A tryptophan beside a pair of cysteines marks the binding site on this target, a TlpA family protein disulfide reductase from Burkholderiales. The binder is a 66-residue miniprotein. Every structure and outcome here is computed, and none comes from a binding measurement.

Target sequence: MHPQPKPTAPVSFVNGDGAPMQLDQLQGRVLLLNIWATWCAPCRQEMPSLDRLQAKLGGPDFEVVALSIDHDAKGLAQVKTFYSQVGIRHLRIFQDPTATAGFNLGTAGVPTTLLIDRQGRELGRLTGAAEWDSENAIKLVRSTLSP

Starting binder sequence: MSNYEVARRAMLSMSREDVERLIERILSGGLTDPRKRPYARAYAQALAEVGRVSEELKERFRRALQ

Predicted complex (target, then binder):
């Protein structure tokens, strides 16, 4: 967690239909923004826990935003195939076809997960995989939802 | 996976034209931000080792990171 929240950089991407989106369009919710790719083994390994977290805590106040950096239209198709093969049921599909989200957010690698408050400010980040539906992860997220 | 490993995999799977576009976006994004420079350096390292782009673009990227 950062000593003070930091503004997030602008990030543009597409949804599962290929429609353009920007990260700031999701303001008003606490976001768990996960930067990942289908070719990243630790990313794939943690993805089911992110889906379970979305199932448990997702709603008008919170969303897990799994943002793929798989390149181009092939990347979007690869994400869809991965979701189907793994049985992801609750996460929305988000994909940056330019593969620049990591640069814009200054990540050190993938997976990287950012906790973002309702005003679009970064509260903290974690590089590397985690068990996102663990009791500790759930407590962390719930702590950000309290007024 | 480290940013170097990310860059290497991207460059091996992308067309030369797409690698060049990615590098141009990195160059245009302002490399004075301390959080962005390690990312850009990882991409420069990967480009030097596995990239198939012009020496002109490699030199531009190198200069921008100085």
């Amino acid at each position: 967690m950062h000593p003070q929240p930091k503004p997030t950089a602008p990030v543009s991407f597409v949804n599962g239909d290929g429609a353009p989106m920007q990260l700031d369009q999701l303001q008003g919710r606490v976001l768990l923004l996960n930067i990942w790719a289908t070719w990243c083994a630790p990313c794939r390994q943690e993805m089911p826990s992110l889906d379970r977290l979305q199932a448990k805590l997702g709603g008008p106040d919170f969303e897990v935003v799994a943002l793929s950096i798989d390149h181009d239209a092939k990347g979007l198709a690869q994400v869809k195939t991965f979701y189907s093969q793994v049985g992801i049921r609750h996460l929305r599909i988000f994909q940056d076809p330019t593969a620049t989200a990591g640069f814009n957010l200054g990540t050190a690698g993938v997976p990287t997960t950012l906790l973002i408050d309702r005003q679009g400010r970064e509260l903290g980040r974690l590089t590397g995989a985690a068990e996102w539906d663990s009791e500790n992860a759930i407590k962390l997220v719930r702590s950000t939802l309290s007024p | 996976m480290s940013n170097y490993e990310v860059a290497r995999r991207a460059m091996l799977s992308m067309s030369r034209e797409d690698v060049e576009r990615l590098i141009e976006r990195i160059l245009s994004g302002g490399l004075t931000d301390p959080r962005k420079r390690p990312y850009a350096r990882a991409y420069a390292q990967a480009l030097a080792e596995v990239g198939r782009v012009s020496e002109e673009l490699k030199e531009r990227f190198r200069r921008a990171l100085q």

Replacements are always in the binder, and each mutant is built on the current lead and compared with it.

The first mutant has methionine in place of Ile26, in helix 2 of a starting design with no reliable docked position. Introduce it and the prediction is a large improvement in binding, making this the current lead. Met26 rests against the target's Phe103, whose ring a flexible, unbranched side chain may reach more easily.

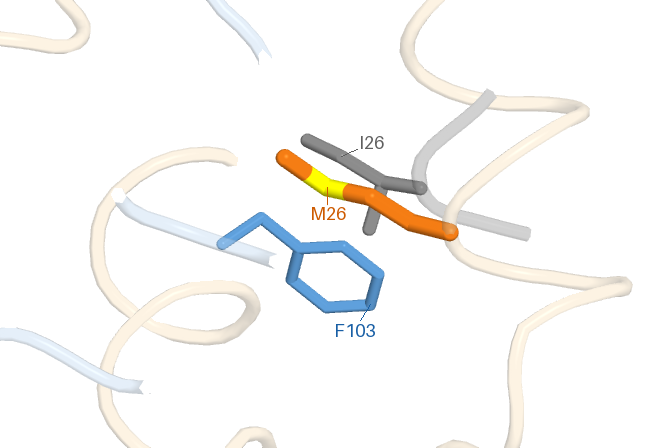
Methionine in place of Ile26 near target Phe103, with the old side chain gray, the new one orange and target residues blue. Each close-up shows one of several predicted models, with close polar atoms joined by dashes; the text goes by what most predictions agree on, which may be fewer bonds.

Helix 1 receives phenylalanine in place of Asn3, which hydrogen-bonds to the backbone of target Thr107 and Gly109, and methionine in place of Arg9, which lies against target Trp39. For this mutant, predicted affinity declines sharply. No dependable pose remains. Phenylalanine cannot make asparagine's side-chain hydrogen bonds, a plausible cause, though either replacement may contribute.

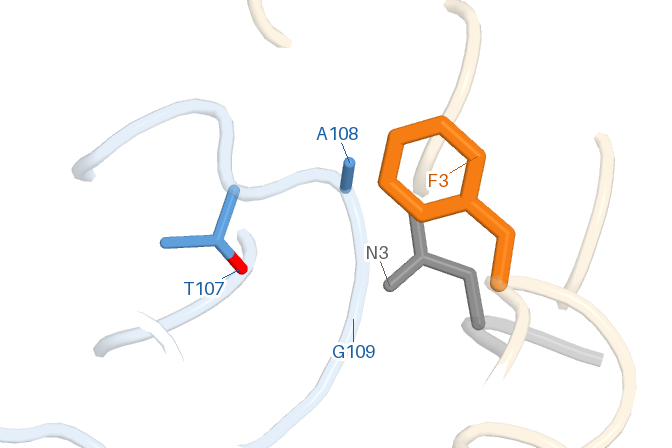
Phenylalanine in place of Asn3, with target Thr107, Ala108 and Gly109.

Next come glutamine in place of Ser2, which grazes target Ala108 and Gly109, and asparagine in place of the binder's Tyr39, which covers target Gly102 and Phe103 from helix 3. This mutant is predicted to underperform the current lead by a wide margin. Its placement becomes uncertain, possibly because a small amide cannot cover the same surface as a ring.

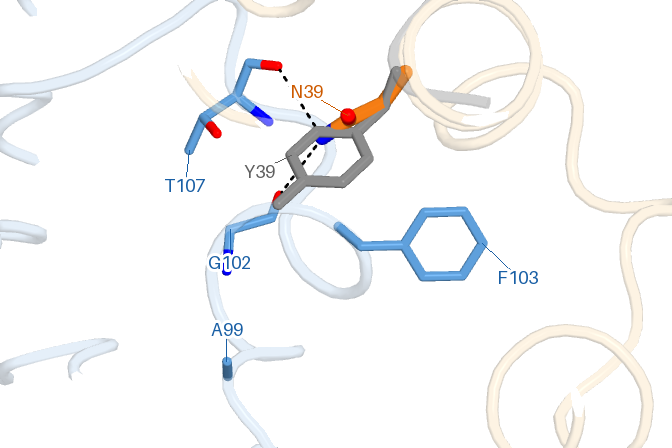
Asparagine in place of binder Tyr39, with target Ala99, Gly102, Phe103 and Thr107.

Helix 2 takes alanine in place of Asp18, a hydrogen-bond partner of target His71, and lysine in place of Gly29, which just brushes target Phe103. Introducing both is expected to lower binding. Lys29 reaches Phe103, but Ala18 hardly meets His71, and the lost hydrogen bond may outweigh the added packing.

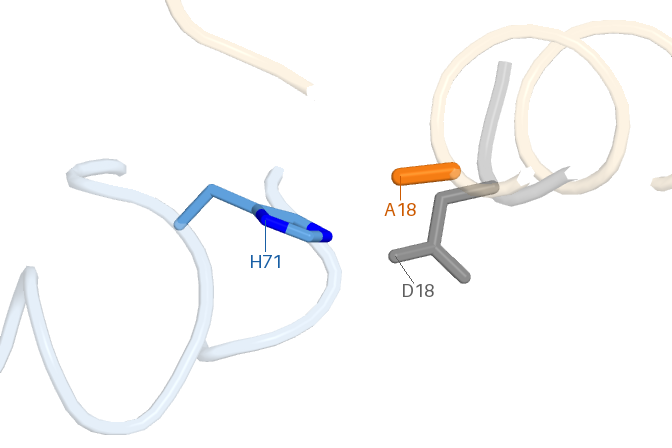
Alanine in place of Asp18, with target His71.

Another mutant has glutamate in place of Arg9, which contacts target Trp39, and leucine in place of Val19, which has no stable target contact. If both are made, the binder is predicted to bind better, so they pass into the current lead. Glu9 still meets Trp39 and Leu19 stays clear of the target, leaving the gain unexplained by contacts.

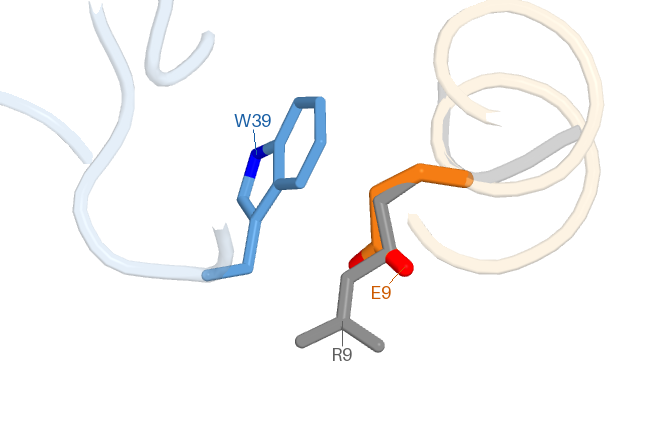
Glutamate in place of Arg9, with target Trp39.

The next mutant carries isoleucine in place of Glu9, serine in place of Arg25 and methionine in place of Lys36. The old residues touch target Trp39, Thr98, and Phe103 with Asn104, respectively. Binding drops steeply, per the model, and the pose is unresolved. Disturbing all three helices together prevents assigning a cause.

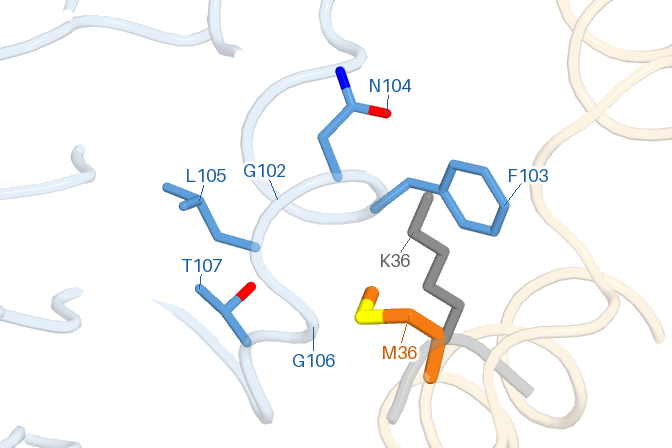
Methionine in place of Lys36, laid onto the earlier design's pose, with target residues Gly102 to Thr107.

Tryptophan in place of Glu9, against target Trp39, is paired with asparagine in place of Asp18, which bonds to target His71 near the like-charged Asp72. Introduce these and the result is a predicted decline in binding. Trp9 keeps the Trp39 contact, while Asn18 has no lasting partner. Losing His71 may cost more than relieving the repulsion saves.

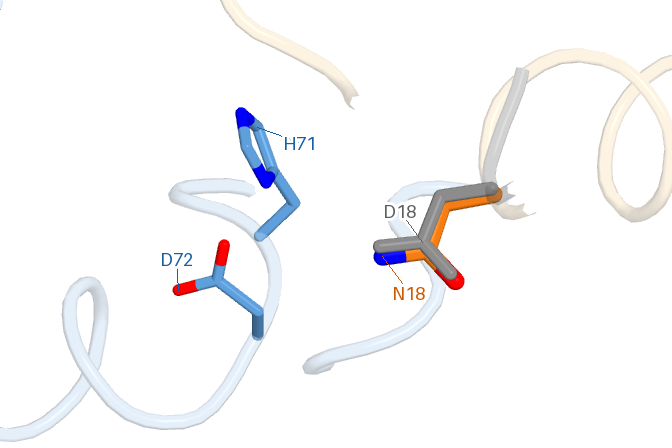
Asparagine in place of Asp18, with target His71 and Asp72.

A single replacement puts arginine in place of Lys36, which lies along target Phe103 and Asn104. For this mutant, computed affinity holds about steady, and the current lead is unchanged. Arg36 retains Phe103 but not Asn104, suggesting that either long, basic side chain can serve.

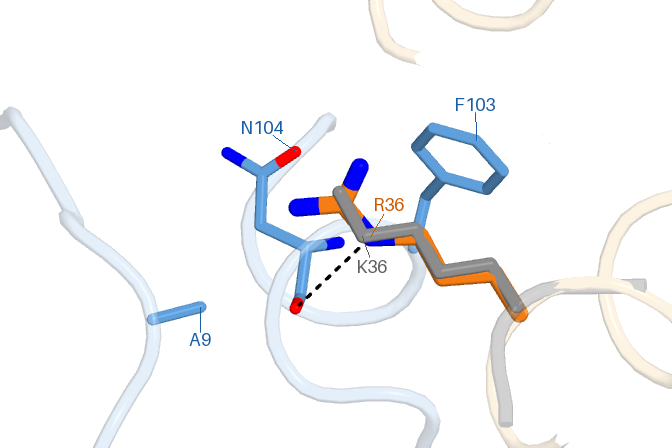
Arginine in place of Lys36, with target Ala9, Phe103 and Asn104.

The following mutant combines glutamine in place of Asn3, asparagine in place of Asp18 and phenylalanine in place of loop residue Leu31. The originals engage the target's Thr107 to Gly109 loop, His71 and Phe103, respectively. It is predicted to fall far short of the current lead. Gln3 still bonds to that loop, Phe31 meets Phe103, and binder Tyr39 gains a hydrogen bond to the Phe103 backbone. Asn18 bonds to target Asp72 instead of His71, a possible liability that is not tested alone.

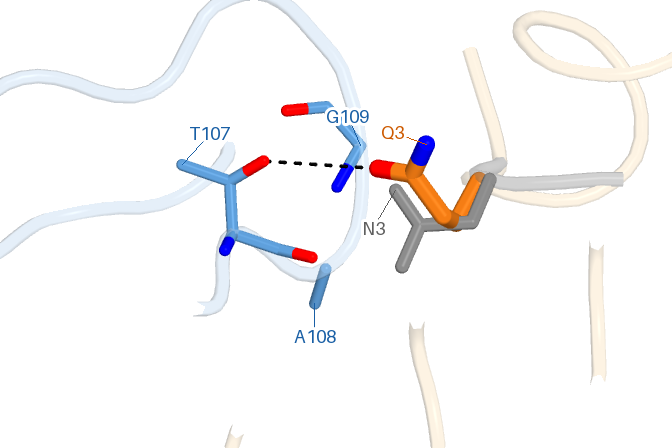
Glutamine in place of Asn3, with target Thr107, Ala108 and Gly109.

The binder's Met1 nestles against target Trp39, Cys40 and Pro42, Val6 touches Trp39, and Leu12 has no regular partner. Introducing glutamate in place of Met1, leucine in place of Val6 and glutamate in place of Leu12 is expected to lower binding greatly. Leu6 adds target Ile69, Gly109 and Val110, while Glu1 trades Pro42 for packing on Val110. A charge in this largely nonpolar patch may be costly, as may crowding by leucine.

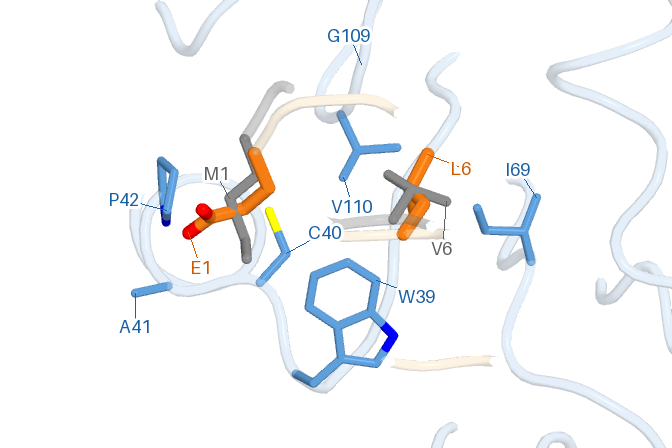
Glutamate in place of Met1 and leucine in place of Val6, with target residues including Trp39, Cys40, Pro42 and Val110.

Helix 3 takes phenylalanine in place of Lys36 and glutamate in place of Tyr39, both of which border target Phe103. If these are made, the binder is predicted to bind much worse. It no longer docks convincingly. This again fits a need for the tyrosine ring, although Phe36 could also interfere.

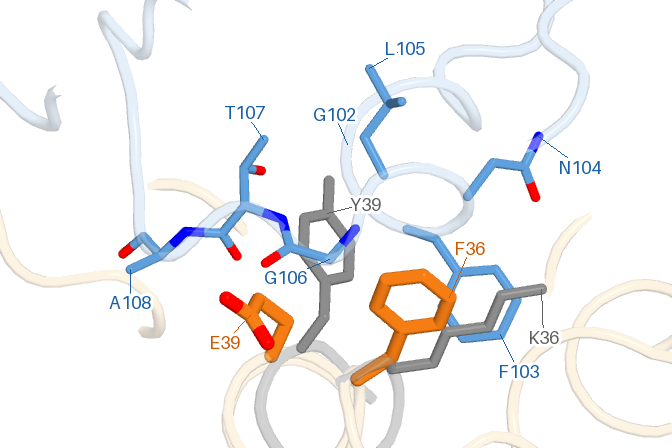
Glutamate in place of binder Tyr39 and phenylalanine in place of Lys36, laid onto the earlier design's pose, with target Gly102 to Ala108.

Glutamate in place of Asp18, the partner of target His71, comes with serine in place of Pro38, a helix 3 residue without steady target contact. Binding rises, per the model, and both enter the current lead. Glu18 keeps the His71 hydrogen bond despite nearby target Asp72, and binder Arg35 now meets target Gly106. Serine may relieve proline's strain on the helix, but the two effects are not separated.

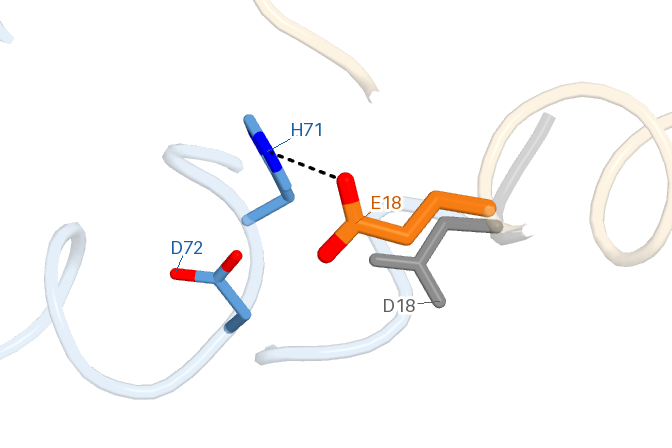
Glutamate in place of Asp18, with target His71 and Asp72.

Phenylalanine in place of Asn3, which bonds to the target backbone, now accompanies glycine in place of Leu31, which contacts target Phe103. Introduce them and the forecast is a large decline in binding. No trustworthy pose emerges, as with the earlier Phe3 mutant, and glycine also removes a nonpolar side chain beside Phe103.

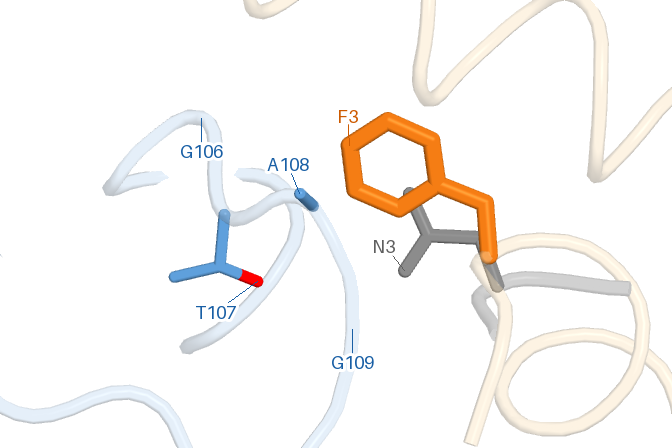
Phenylalanine in place of Asn3, with target Gly106 to Gly109.

Isoleucine in place of Met1, against target Trp39, Cys40 and Pro42, is combined with methionine in place of Glu9, also against Trp39. For this mutant, modelled affinity declines sharply. Those contacts all persist, and Ile1 and Val6 add packing with target Val110, so the contacts do not account for the loss.

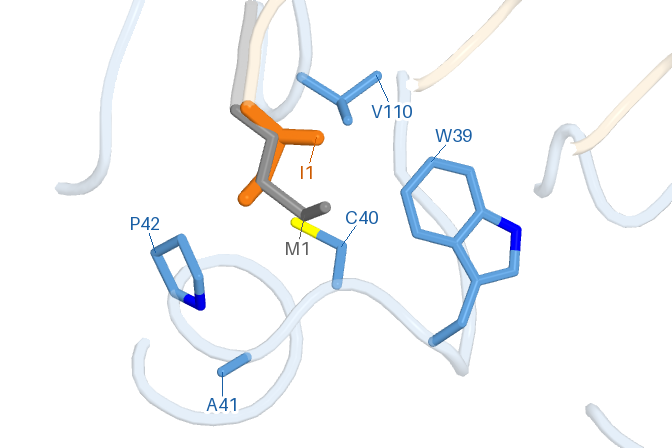
Isoleucine in place of Met1, with target Trp39, Cys40, Ala41, Pro42 and Val110.

A further mutant has arginine in place of Ser13, alanine in place of Gly29 and arginine in place of Lys36. Ser13 makes a backbone hydrogen bond to target Lys74, Gly29 skims target Phe103, and Lys36 touches Phe103 and Asn104. The mutant is predicted to outperform the current lead and succeeds it.

Arg13 lies against target Trp39 and bonds through its backbone to His71. Ala29 meets Phe103, Arg36 adds a hydrogen bond to the Asn104 backbone, and Met1 and Val6 pack against target Val110. Arg36 alone made little difference in an earlier lead, so the gain may come from the other two or from the combination.

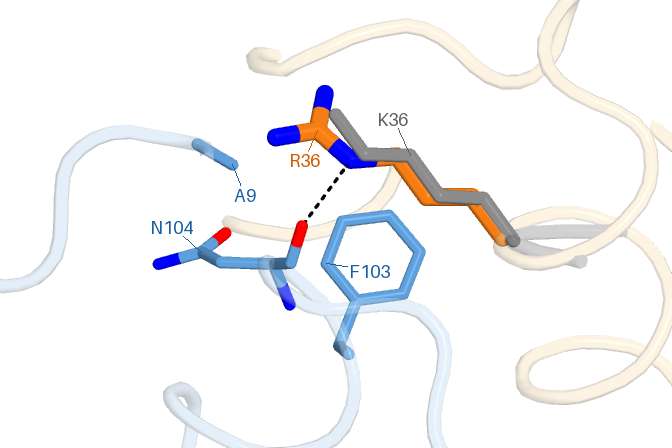
Arginine in place of Lys36, with target Ala9, Phe103 and Asn104.

Isoleucine in place of Met1, in the target's Trp39 patch, is next joined by threonine in place of Met14, a loop residue against target His71. Introducing them is expected to lower binding greatly. Both keep their partners, but Asn3 loses its backbone hydrogen bond to target Ala108, and Glu18 its bond to His71. The branched side chains may shift the binder's seating.

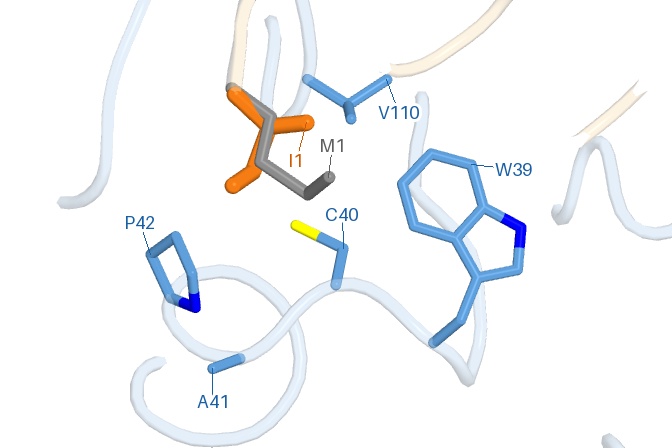
Isoleucine in place of Met1, with target Trp39, Cys40, Ala41, Pro42 and Val110.

Another mutant has threonine in place of Glu18, tyrosine in place of Arg35 and glycine in place of Arg36. The originals engage target His71, Gly106 with the like-charged Arg125, and Phe103 with Asn104, respectively. If these are made, the binder is predicted to bind much worse. Thr18 switches to target Asp72, Tyr35 keeps only Gly106, Gly36 scarcely reaches the target, and Met1 leaves Pro42. These losses probably outweigh any relief of charge repulsion.

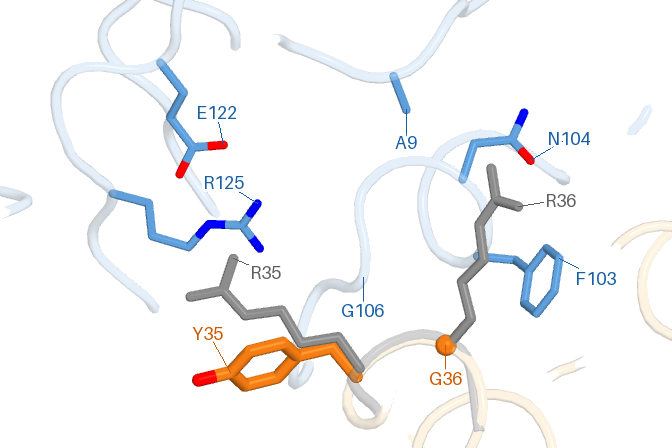
Tyrosine in place of Arg35 and glycine in place of Arg36, with target residues including Phe103, Asn104, Gly106 and Arg125.

The best design overall carries Glu9, Arg13, Glu18, Leu19, Met26, Ala29, Arg36 and Ser38. It has a confidently modelled interface and is predicted to bind far better than the start.

Final binder sequence: MSNYEVAREAMLRMSREELERLIERMLSAGLTDPRRRSYARAYAQALAEVGRVSEELKERFRRALQ

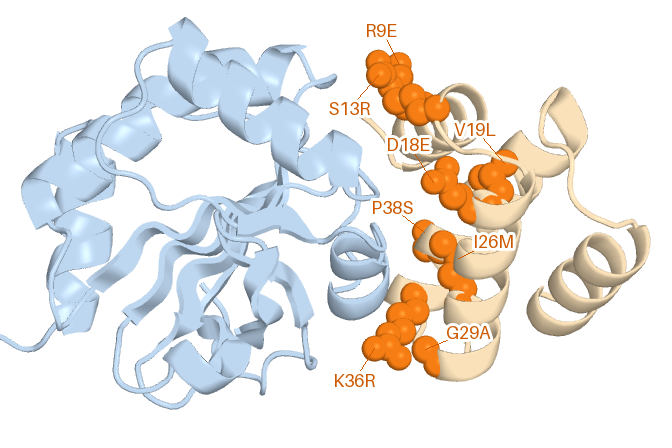
The final complex, with the target pale blue, the binder pale orange and side chains that differ from the start as orange spheres.

The predictions favor a binder that covers both of the site's aromatic residues. Target Phe103 takes nonpolar packing from Met26, Ala29, Leu31 and Tyr39, with a long, basic side chain at position 36. Target Trp39 takes Met1, Val6, Glu9 and Arg13. Polar anchoring comes from Asn3, bonded to the backbone of target Thr107 to Gly109, and from an acidic residue at position 18, bonded to target His71.

The predictions disfavor isoleucine or glutamate at binder position 1, larger residues at 3, uncharged residues at 18, loss of the ring at 39 and glycine at 31 or 36. These warnings all come from combined replacements and remain inferences. Only methionine at position 26 shows a predicted benefit on its own.